User: The target is a restriction endonuclease from Enterobacteriaceae, and the chain shown may be only one domain of it: MLERIKTLPGFPQKISYLRKIDPFVFEELLLHAFEDAGFKITRNAKYTGDGGIDGRFSIDGRKFLIQAKRYSSWVSTAHIQQLDALAKKDNSFAVFCHTGKTRKQTLEAYKAHKRVMIISGEALISLVEGDTRLASRLRTFAGQ
The starting binder is a 94-residue minibinder: GKEEKEEAVRRGFEYVLERFKERLEEMKEEGEEELDESDEELFDKMDDLLIAAYFLAPGAFDKKALNEVAWQYFKLEEKEELEKLIKALEKLLQ

Structure prediction before any mutation:
């Protein structure tokens, strides 16, 4: 799978590829990418009712939730709001990884949601292919 | 076979080209500026066709033209980008 992604000429084609793989494979691919980046991931059981949270980790004592969603179209602003509220209630941050399309309105609404870091587009492909800067990006996002 | 796969992918791009042209005319008539959730089936087909063009029918299309289609599709949000995608698809298909 990862080897096929690397043969594509750019991230638009790679994102189209990710949109067509099995959703559970996509989720595991993202969790594996976090593990490859050096994080110790606690995976959530499929049937726990955790509202779509795929995994958790900590960095410098700060909790992060991971949610990976394979979209074929537009990302819902309401979904981002719901994830932000969950992170606030959990006293954590969240990383939301998705293959969807993002509208200007969604990007603007994101600015109001301080606990959710969105990884999509080129950044999603970099993460999947082995982004070595993930830890520093997360620390910056969380205020460190 | 290979020739059957290449013809199927080409016919697929011809299909979405015609559907995008129809969508553009609809947008002009109704004053719509942005694509929306009603376009998801065409997006799904575009993703399928791009994958098939690279993995199932390699060599069926000029690579530069195919990459241009991929980029215009990636940028697709509004009527202006749809016009550019249509032009890119026309070049891909001749």
């Amino acid at each position: 799978m990862l080897e096929r992604i690397k043969t594509l000429p750019g991230f638009p084609q790679k994102i189209s590829y990710l949109r067509k793989i099995d959703p559970f494979v996509f989720e595991e691919l993202l969790l594996h990418a976090f593990e490859d980046a050096g994080f110790k991931i606690t995976r959530n059981a499929k049937y726990t009712g955790d509202g779509g949270i795929d995994g958790r980790f900590s960095i410098d004592g700060r909790k992060f939730l991971i949610q990976a969603k394979r979209y074929s179209s537009w990302v819902s602003t309401a979904h981002i709001q719901q994830l932000d509220a969950l992170a606030k209630k959990d006293n954590s941050f969240a990383v939301f990884c998705h293959t969807g399309k993002t509208r200007k309105q969604t990007l603007e609404a994101y600015k109001a949601h301080k606990r959710v870091m969105i990884i999509s587009g080129e950044a999603l492909i970099s993460l999947v292919e082995g982004d070595t800067r993930l830890a520093s990006r997360l620390r910056t996002f969380a205020g460190q | 076979g290979k020739e059957e796969k290449e013809e199927a992918v080409r016919r697929g791009f011809e299909y979405v080209l015609e559907r995008f042209k129809e969508r553009l005319e609809e947008m002009k008539e109704e004053g719509e500026e942005e694509l929306d959730e009603s376009d998801e089936e065409l997006f799904d087909k575009m993703d399928d066709l791009l994958i098939a063009a690279y993995f199932l029918a390699p060599g069926a299309f000029d690579k530069k033209a195919l990459n241009e289609v991929a980029w215009q599709y990636f940028k697709l949000e509004e009527k202006e980008e749809l016009e550019k995608l249509i032009k890119a698809l026309e070049k891909l298909l001749q």
Nothing here was measured in a lab; the structures and the effects on binding are all computed predictions.
Take F43R first, in the binder's helix 2. Could you give me your best estimate of whether it strengthens, weakens or preserves binding to the target?

Expert: Weakens, by this estimate, so the starting design remains the current lead. F43 lies against the target's W74 and K101. R43 touches S73 instead and puts its positive charge close to K101, also positive. The likely reason is that repulsion, plus the loss of an aromatic ring beside W74. Nearby, the binder's E40 loses its hydrogen bond to S73, and Y54 shifts from Q13 to T7.

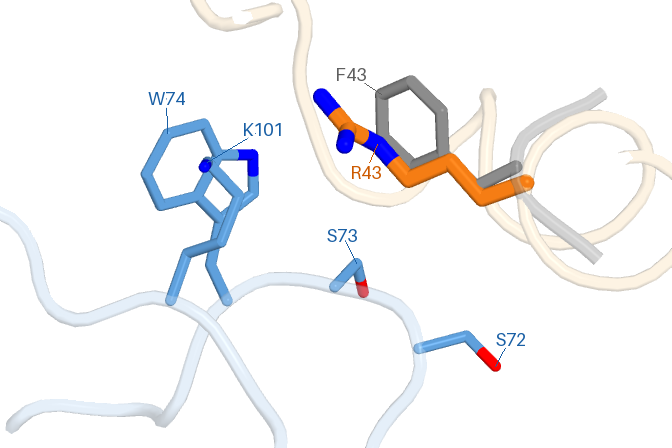
Close-up of F43R, with the old side chain in gray, the new one in orange and target residues S72, S73, W74 and K101 in blue. The close-ups each come from a single predicted structure, whose polar contacts are dashed; the text follows the consensus of the predictions, so the two can differ.

User: Is Y73S, near the end of helix 3, an upgrade over the current lead for binding?

Expert: Yes, it's a predicted upgrade, and S73 is carried forward in the new lead. Y73 sits near the target's S16, R19 and K101 without a firm contact to any of them. With serine there, the binder's backbone at S73, F74 and L76 forms hydrogen bonds to K101. A plausible reading is that the smaller side chain lets this stretch sit closer to the target. It has a cost: E37 loses its contact with W74, and E40 its hydrogen bond to S73.

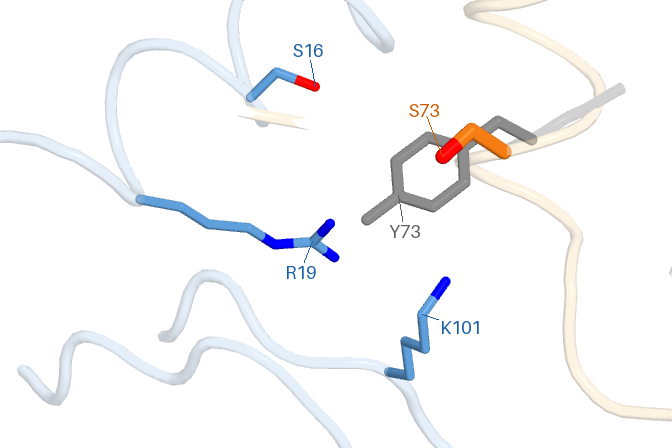
Close-up of Y73S, with target residues S16, R19 and K101.

User: Does the F55Y variant, in helix 2, enhance binding of the binder to the target?

Expert: No, it reduces predicted binding, and by a large margin; F55 stays. The phenylalanine rests against the target's R4, L8 and Y17. Y55 keeps only L8 from that set, though its side chain gains a hydrogen bond to the backbone of R4. The edit adds just one hydroxyl, so the inference is that this spot prefers a purely nonpolar ring, and that the new hydrogen bond doesn't repay the lost contact. Y54 also gives up Q13 in this model, which may add to the damage.

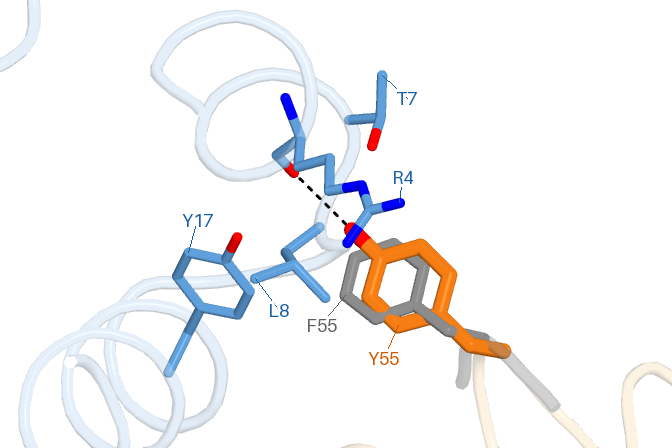
Close-up of F55Y, with target residues R4, T7, L8 and Y17.

User: Back to position 43, this time with a greasy replacement. What happens to binding if we go with F43M?

Expert: Binding gets much weaker, according to the prediction, and the current lead is unchanged. The listed contacts don't readily show why: M43 still reaches both W74 and K101, as F43 does. Around it, D44 swaps a hydrogen bond to S72 for a salt bridge with K20, while Y54 loses its hydrogen bond to Q13. Methionine is nonpolar but has no ring, so one possible reason is that W74 is better served by an aromatic partner. That would also fit the result for F43R.

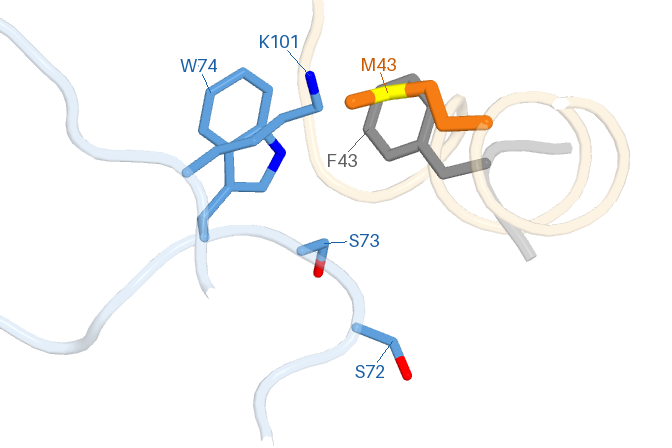
Close-up of F43M, with target residues S72, S73, W74 and K101.

User: Would the I51L variant, in the middle of helix 2, bind the target less well than the current lead?

Expert: Yes, far less well, in this prediction, so I51 is kept. I51 nestles against the target's S16 and Y17. L51 touches both and adds K20, so its own contacts look no poorer. The losses are elsewhere: Y54 and N67 both drop their hydrogen bonds to Q13. Isoleucine and leucine are equally greasy and the same size, differing only in where they branch, so side-chain shape is the likeliest culprit.

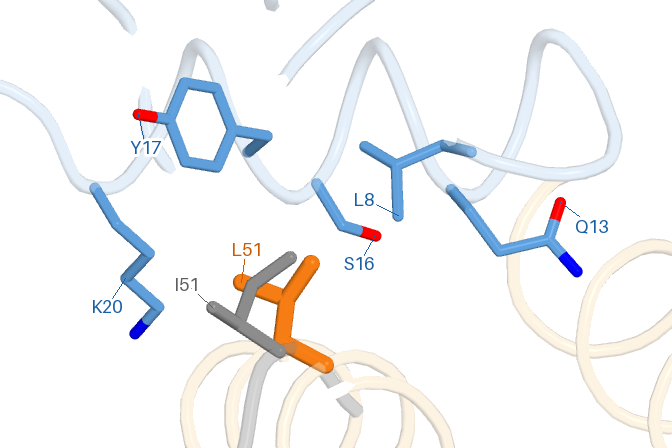
Close-up of I51L, with target residues L8, Q13, S16, Y17 and K20.

User: Now the loop after helix 3. How would L76V change the interaction with the target?

Expert: It would weaken it considerably, by prediction, and L76 stays in the current lead. In that lead, the backbone at L76 makes a hydrogen bond to K101. V76 loses it and is merely near W74 and K101. That lost bond may be part of the reason, but Y54 also lets go of Q13 here, and D44 gains a salt bridge with K20, so the cause isn't cleanly isolated.

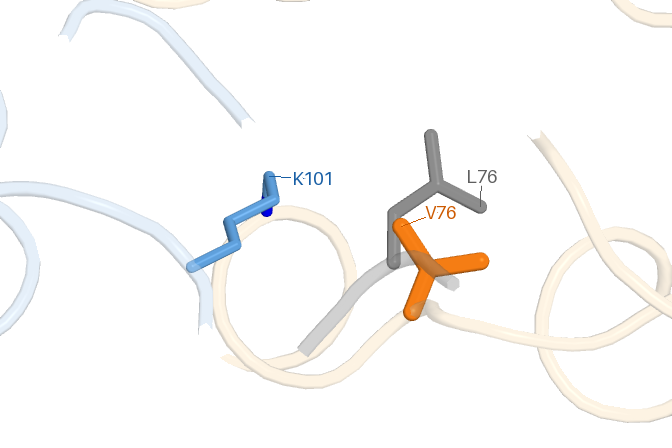
Close-up of L76V, with target residue K101.

User: E40R reverses a charge in helix 2. Could you give me your best estimate of whether it strengthens, weakens or preserves binding to the target?

Expert: Weakens, by this estimate, and E40 is retained. E40 lies against the target's S72 and S73; R40 keeps only S73. Some neighbors compensate, with E37 hydrogen bonding to S73 and D44 forming a salt bridge with K20, yet Y54 loses Q13. The target has lysines in this area, K20 and K101, so a negative side chain probably suits it better than a positive one.

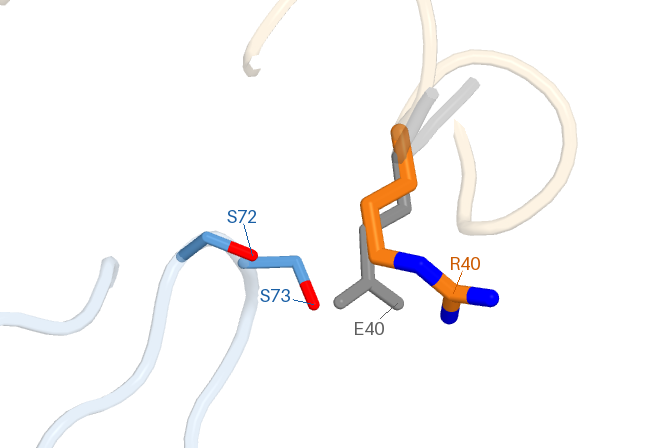
Close-up of E40R, with target residues S72 and S73.

User: E37K is the same kind of reversal, one helical turn earlier. Is it an upgrade over the current lead for binding?

Expert: No, it's a sideways move in the prediction, so E37 is left in place. E37 is only loosely near W74, and K37 is just as loosely near S73 and W74. E40 regains its hydrogen bond to S73, with no visible benefit overall. The simplest inference is that a side chain making so little contact has little to lose, even when its charge flips.

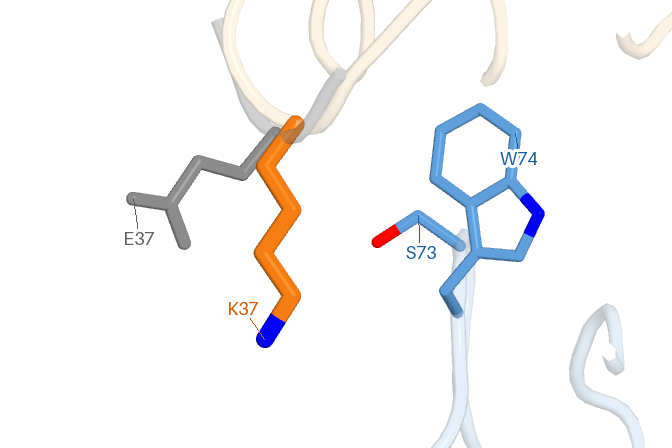
Close-up of E37K, with target residues S73 and W74.

User: Does the D47L variant, also in helix 2, enhance binding of the binder to the target?

Expert: No, it reduces binding heavily in the prediction, and D47 is kept. D47 has a hydrogen bond to S16 and a salt bridge with R19. L47 still touches S16, R19 and K20, and adds S72, but it can form neither of those polar bonds. Leucine has no charge to offer R19, which is probably why more contact doesn't translate into better binding.

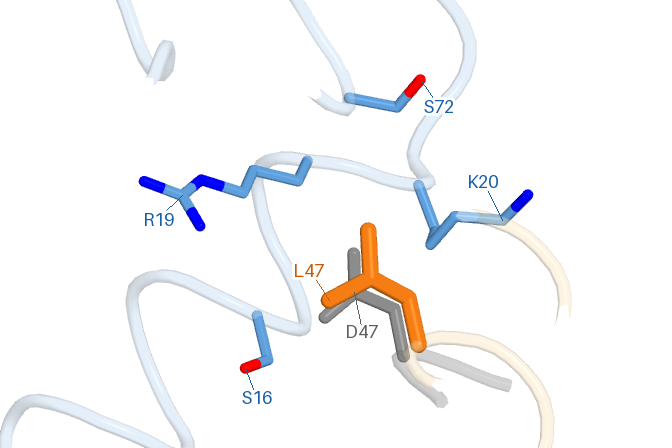
Close-up of D47L, with target residues S16, R19, K20 and S72.

User: Y54 keeps coming up. What happens to binding if we go with Y54H?

Expert: It improves, by prediction, and H54 joins S73 in the new lead. Y54 leans on L8, P9 and Q13 and hydrogen bonds to Q13. H54 gives up Q13 and P9, keeps L8, and hydrogen bonds to both the side chain and the backbone of T7. A smaller, more polar ring may simply suit T7 better. Reaching T7 can't be the whole story, though, since Y54 also did so in several weaker variants. D44 gains a salt bridge with K20 as well, while F74 loses its backbone hydrogen bond to K101.

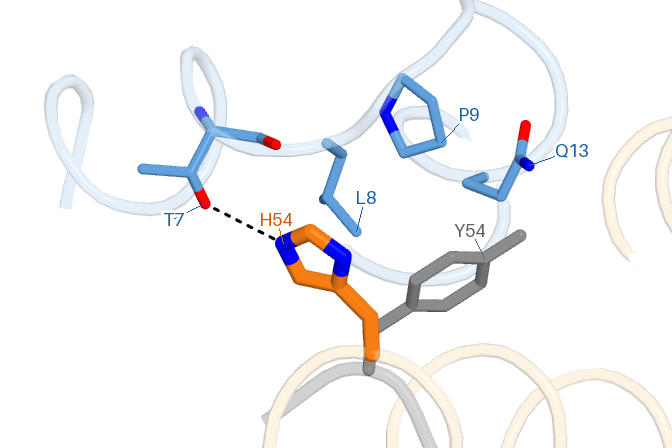
Close-up of Y54H, with target residues T7, L8, P9 and Q13.

User: Would the D36E variant, in the loop before helix 2, bind the target less well than the current lead?

Expert: No, about as well, by prediction, so D36 stays. Both side chains hover near W74 and R103 without settling on either. Glutamate carries the same negative charge on a slightly longer arm, and with no firm contact at stake, that extra length probably has little to act on.

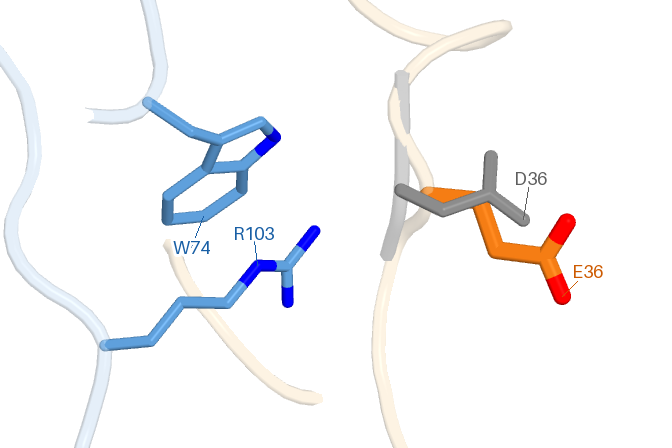
Close-up of D36E, with target residues W74 and R103.

User: How would F74Y, in helix 3, change the interaction with the target?

Expert: It likely wouldn't change it, according to the prediction, and F74 remains. F74 covers F11, P12 and G121. Y74 holds on to F11 and P12 but exchanges G121 for I15. The ring is preserved, and so is most of the nonpolar contact, which would explain the even result. Unlike at F55, an added hydroxyl appears to be tolerated here.

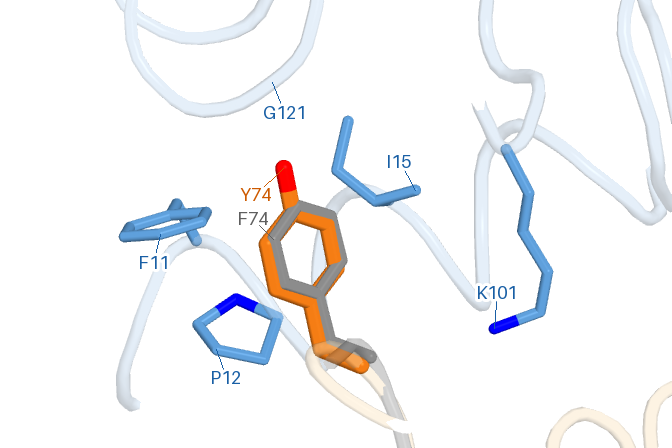
Close-up of F74Y, with target residues F11, P12, I15, K101 and G121.

User: Position 76 again, trimmed further. Could you give me your best estimate of whether L76A strengthens, weakens or preserves binding to the target?

Expert: Preserves it, by this estimate, though it offers no reason to replace L76. In the current lead, L76 is only close to W74 and K101, and A76 is much the same. L76V was tested when the backbone here still had its hydrogen bond to K101, so less may be at stake now. That is a tentative reading, because the two edits were made in different leads.

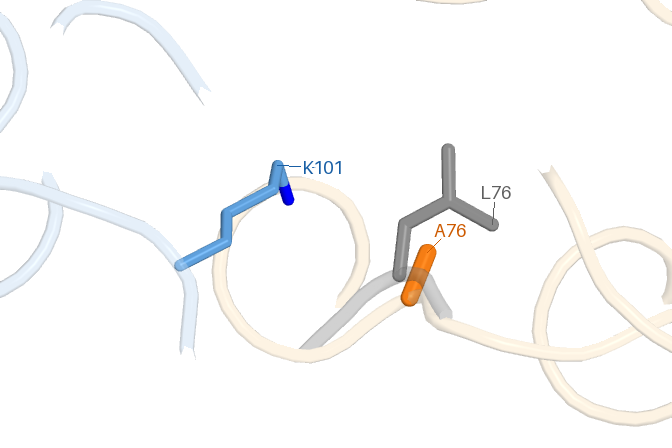
Close-up of L76A, with target residue K101.

User: Is A70V, in helix 3, an upgrade over the current lead for binding?

Expert: No, it's a predicted downgrade, and A70 stays. A70 sits snugly on Q13. V70 touches Q13 and P12, but N67 loses its hydrogen bond to Q13 and its contact with P9. Valine is bulkier, so it may crowd a tight spot and disturb its neighbors. A new backbone hydrogen bond from L50 to Q13 doesn't make up the difference.

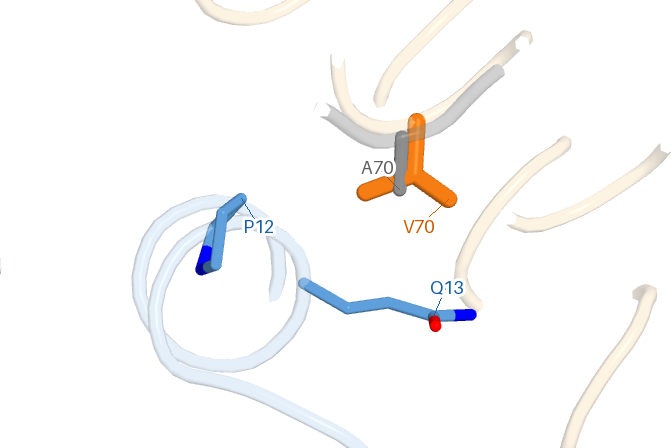
Close-up of A70V, with target residues P12 and Q13.

User: Does the E77I variant, in the loop after helix 3, enhance binding of the binder to the target?

Expert: Yes, it enhances predicted binding, and I77 is carried forward with S73 and H54. E77 rests on W74 and hydrogen bonds to the backbone of K104. I77 gives up that bond but keeps W74, where D36 (through its backbone) and E40 now make contact too. A greasy side chain is probably a better match for the tryptophan than a charged one. The gain comes despite E34 losing its salt bridge with R103.

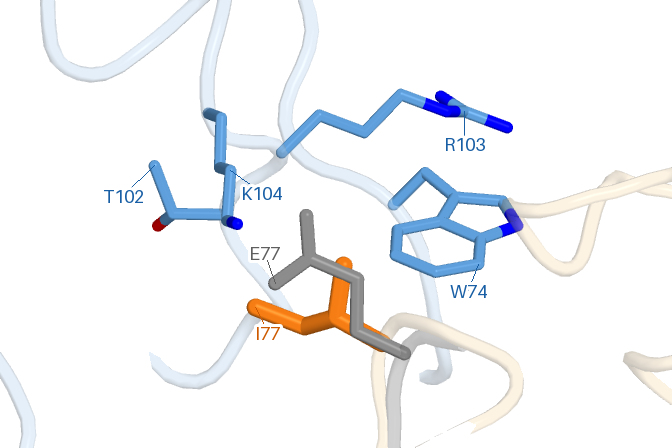
Close-up of E77I, with target residues W74, T102, R103 and K104.

User: What happens to binding if we go with F74W, a larger ring at position 74?

Expert: Nothing really; it's predicted to be roughly unchanged, so F74 holds its place. W74 in the binder keeps F74's contacts with F11, P12 and G121 and adds I15. The phenylalanine probably already covers this patch well enough that extra surface brings little.

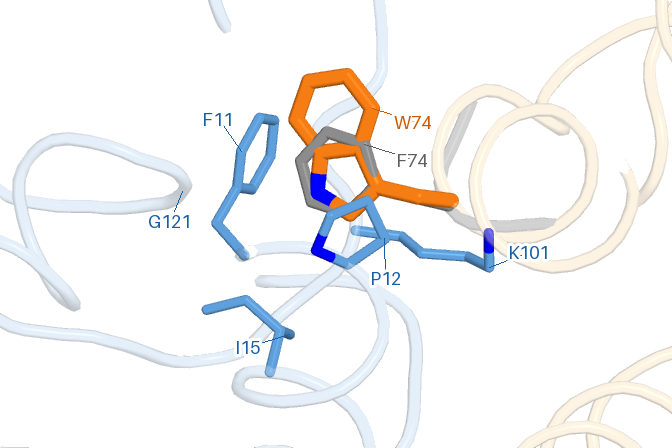
Close-up of F74W, with target residues F11, P12, I15, K101 and G121.

User: Would the E78N variant, in the same loop as I77, bind the target less well than the current lead?

Expert: No, about as well, in the prediction, and E78 is kept. This is surprising on paper: E78 has a salt bridge with K104, while N78 has no steady contact with the target, and E40 loses its hydrogen bond to S73 too. Perhaps the salt bridge is exposed to water and contributes little, but the contacts alone don't settle it.

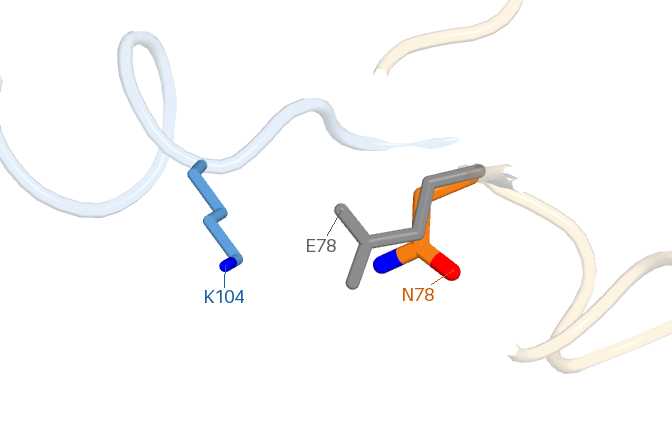
Close-up of E78N, with target residue K104.

User: How would I51V, back in helix 2, change the interaction with the target?

Expert: It likely wouldn't change it, by prediction, so I51 stays. V51 keeps S16 and Y17 and loses K20, which D48 now touches instead. Valine is smaller than isoleucine but branches at the same point next to the backbone, and leucine doesn't. That could be why this edit is tolerated when I51L isn't, though the two were tried in different leads.

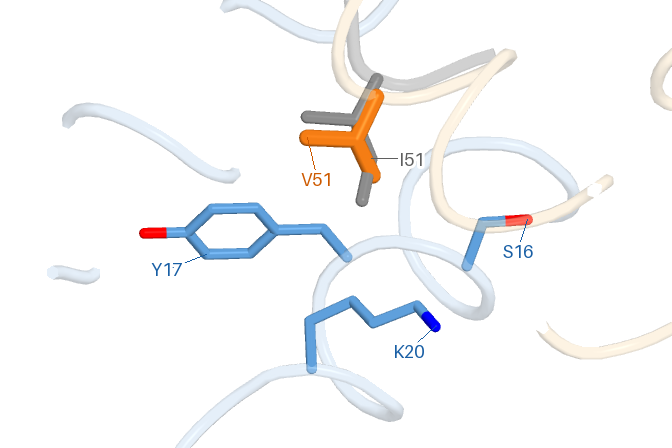
Close-up of I51V, with target residues S16, Y17 and K20.

User: Which design is the overall best, then?

Expert: The one carrying Y73S, Y54H and E77I together. It is predicted to bind far better than the starting design, and its modelled interface is confident. Whether it binds in reality is unknown. Its sequence is: GKEEKEEAVRRGFEYVLERFKERLEEMKEEGEEELDESDEELFDKMDDLLIAAHFLAPGAFDKKALNEVAWQSFKLIEKEELEKLIKALEKLLQ

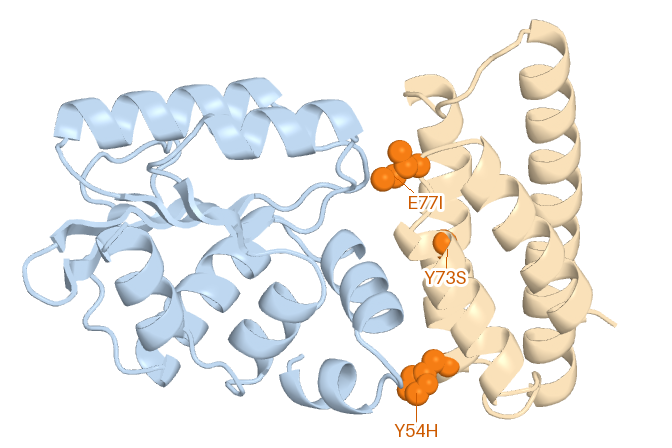
The whole final complex, with the target in pale blue, the binder in pale orange and the side chains that differ from the start as orange spheres.

User: So what does this target want from a binder?

Expert: The predictions favor a helix 2 that mixes greasy and acidic side chains. Position 43 wants phenylalanine against W74 and K101; arginine and methionine both lose out. Position 55 wants phenylalanine against R4, L8 and Y17, without tyrosine's hydroxyl. Position 51 accepts isoleucine or valine beside S16 and Y17, but not leucine. Position 47 needs aspartate for S16 and R19, and position 40 favors glutamate over arginine. At position 54, histidine facing T7 is preferred to tyrosine.

In helix 3, keep position 70 small, as alanine, next to Q13. Position 74 needs an aromatic ring on F11 and P12, and phenylalanine, tyrosine and tryptophan score alike. Serine at 73 beats tyrosine, perhaps by letting the backbone approach K101. In the loop that follows, isoleucine at 77 suits W74 better than glutamate.

Positions 36, 37 and 78 look forgiving of the single edits tried. Position 76 is unresolved: valine hurt in one lead, and alanine was harmless in a later one. Avoid placing positive charge near K101, trading the aspartate at R19 for a greasy side chain, or adding bulk beside Q13. And don't judge an edit by its number of contacts: I51L and D47L both gained some and are still predicted to bind far less well.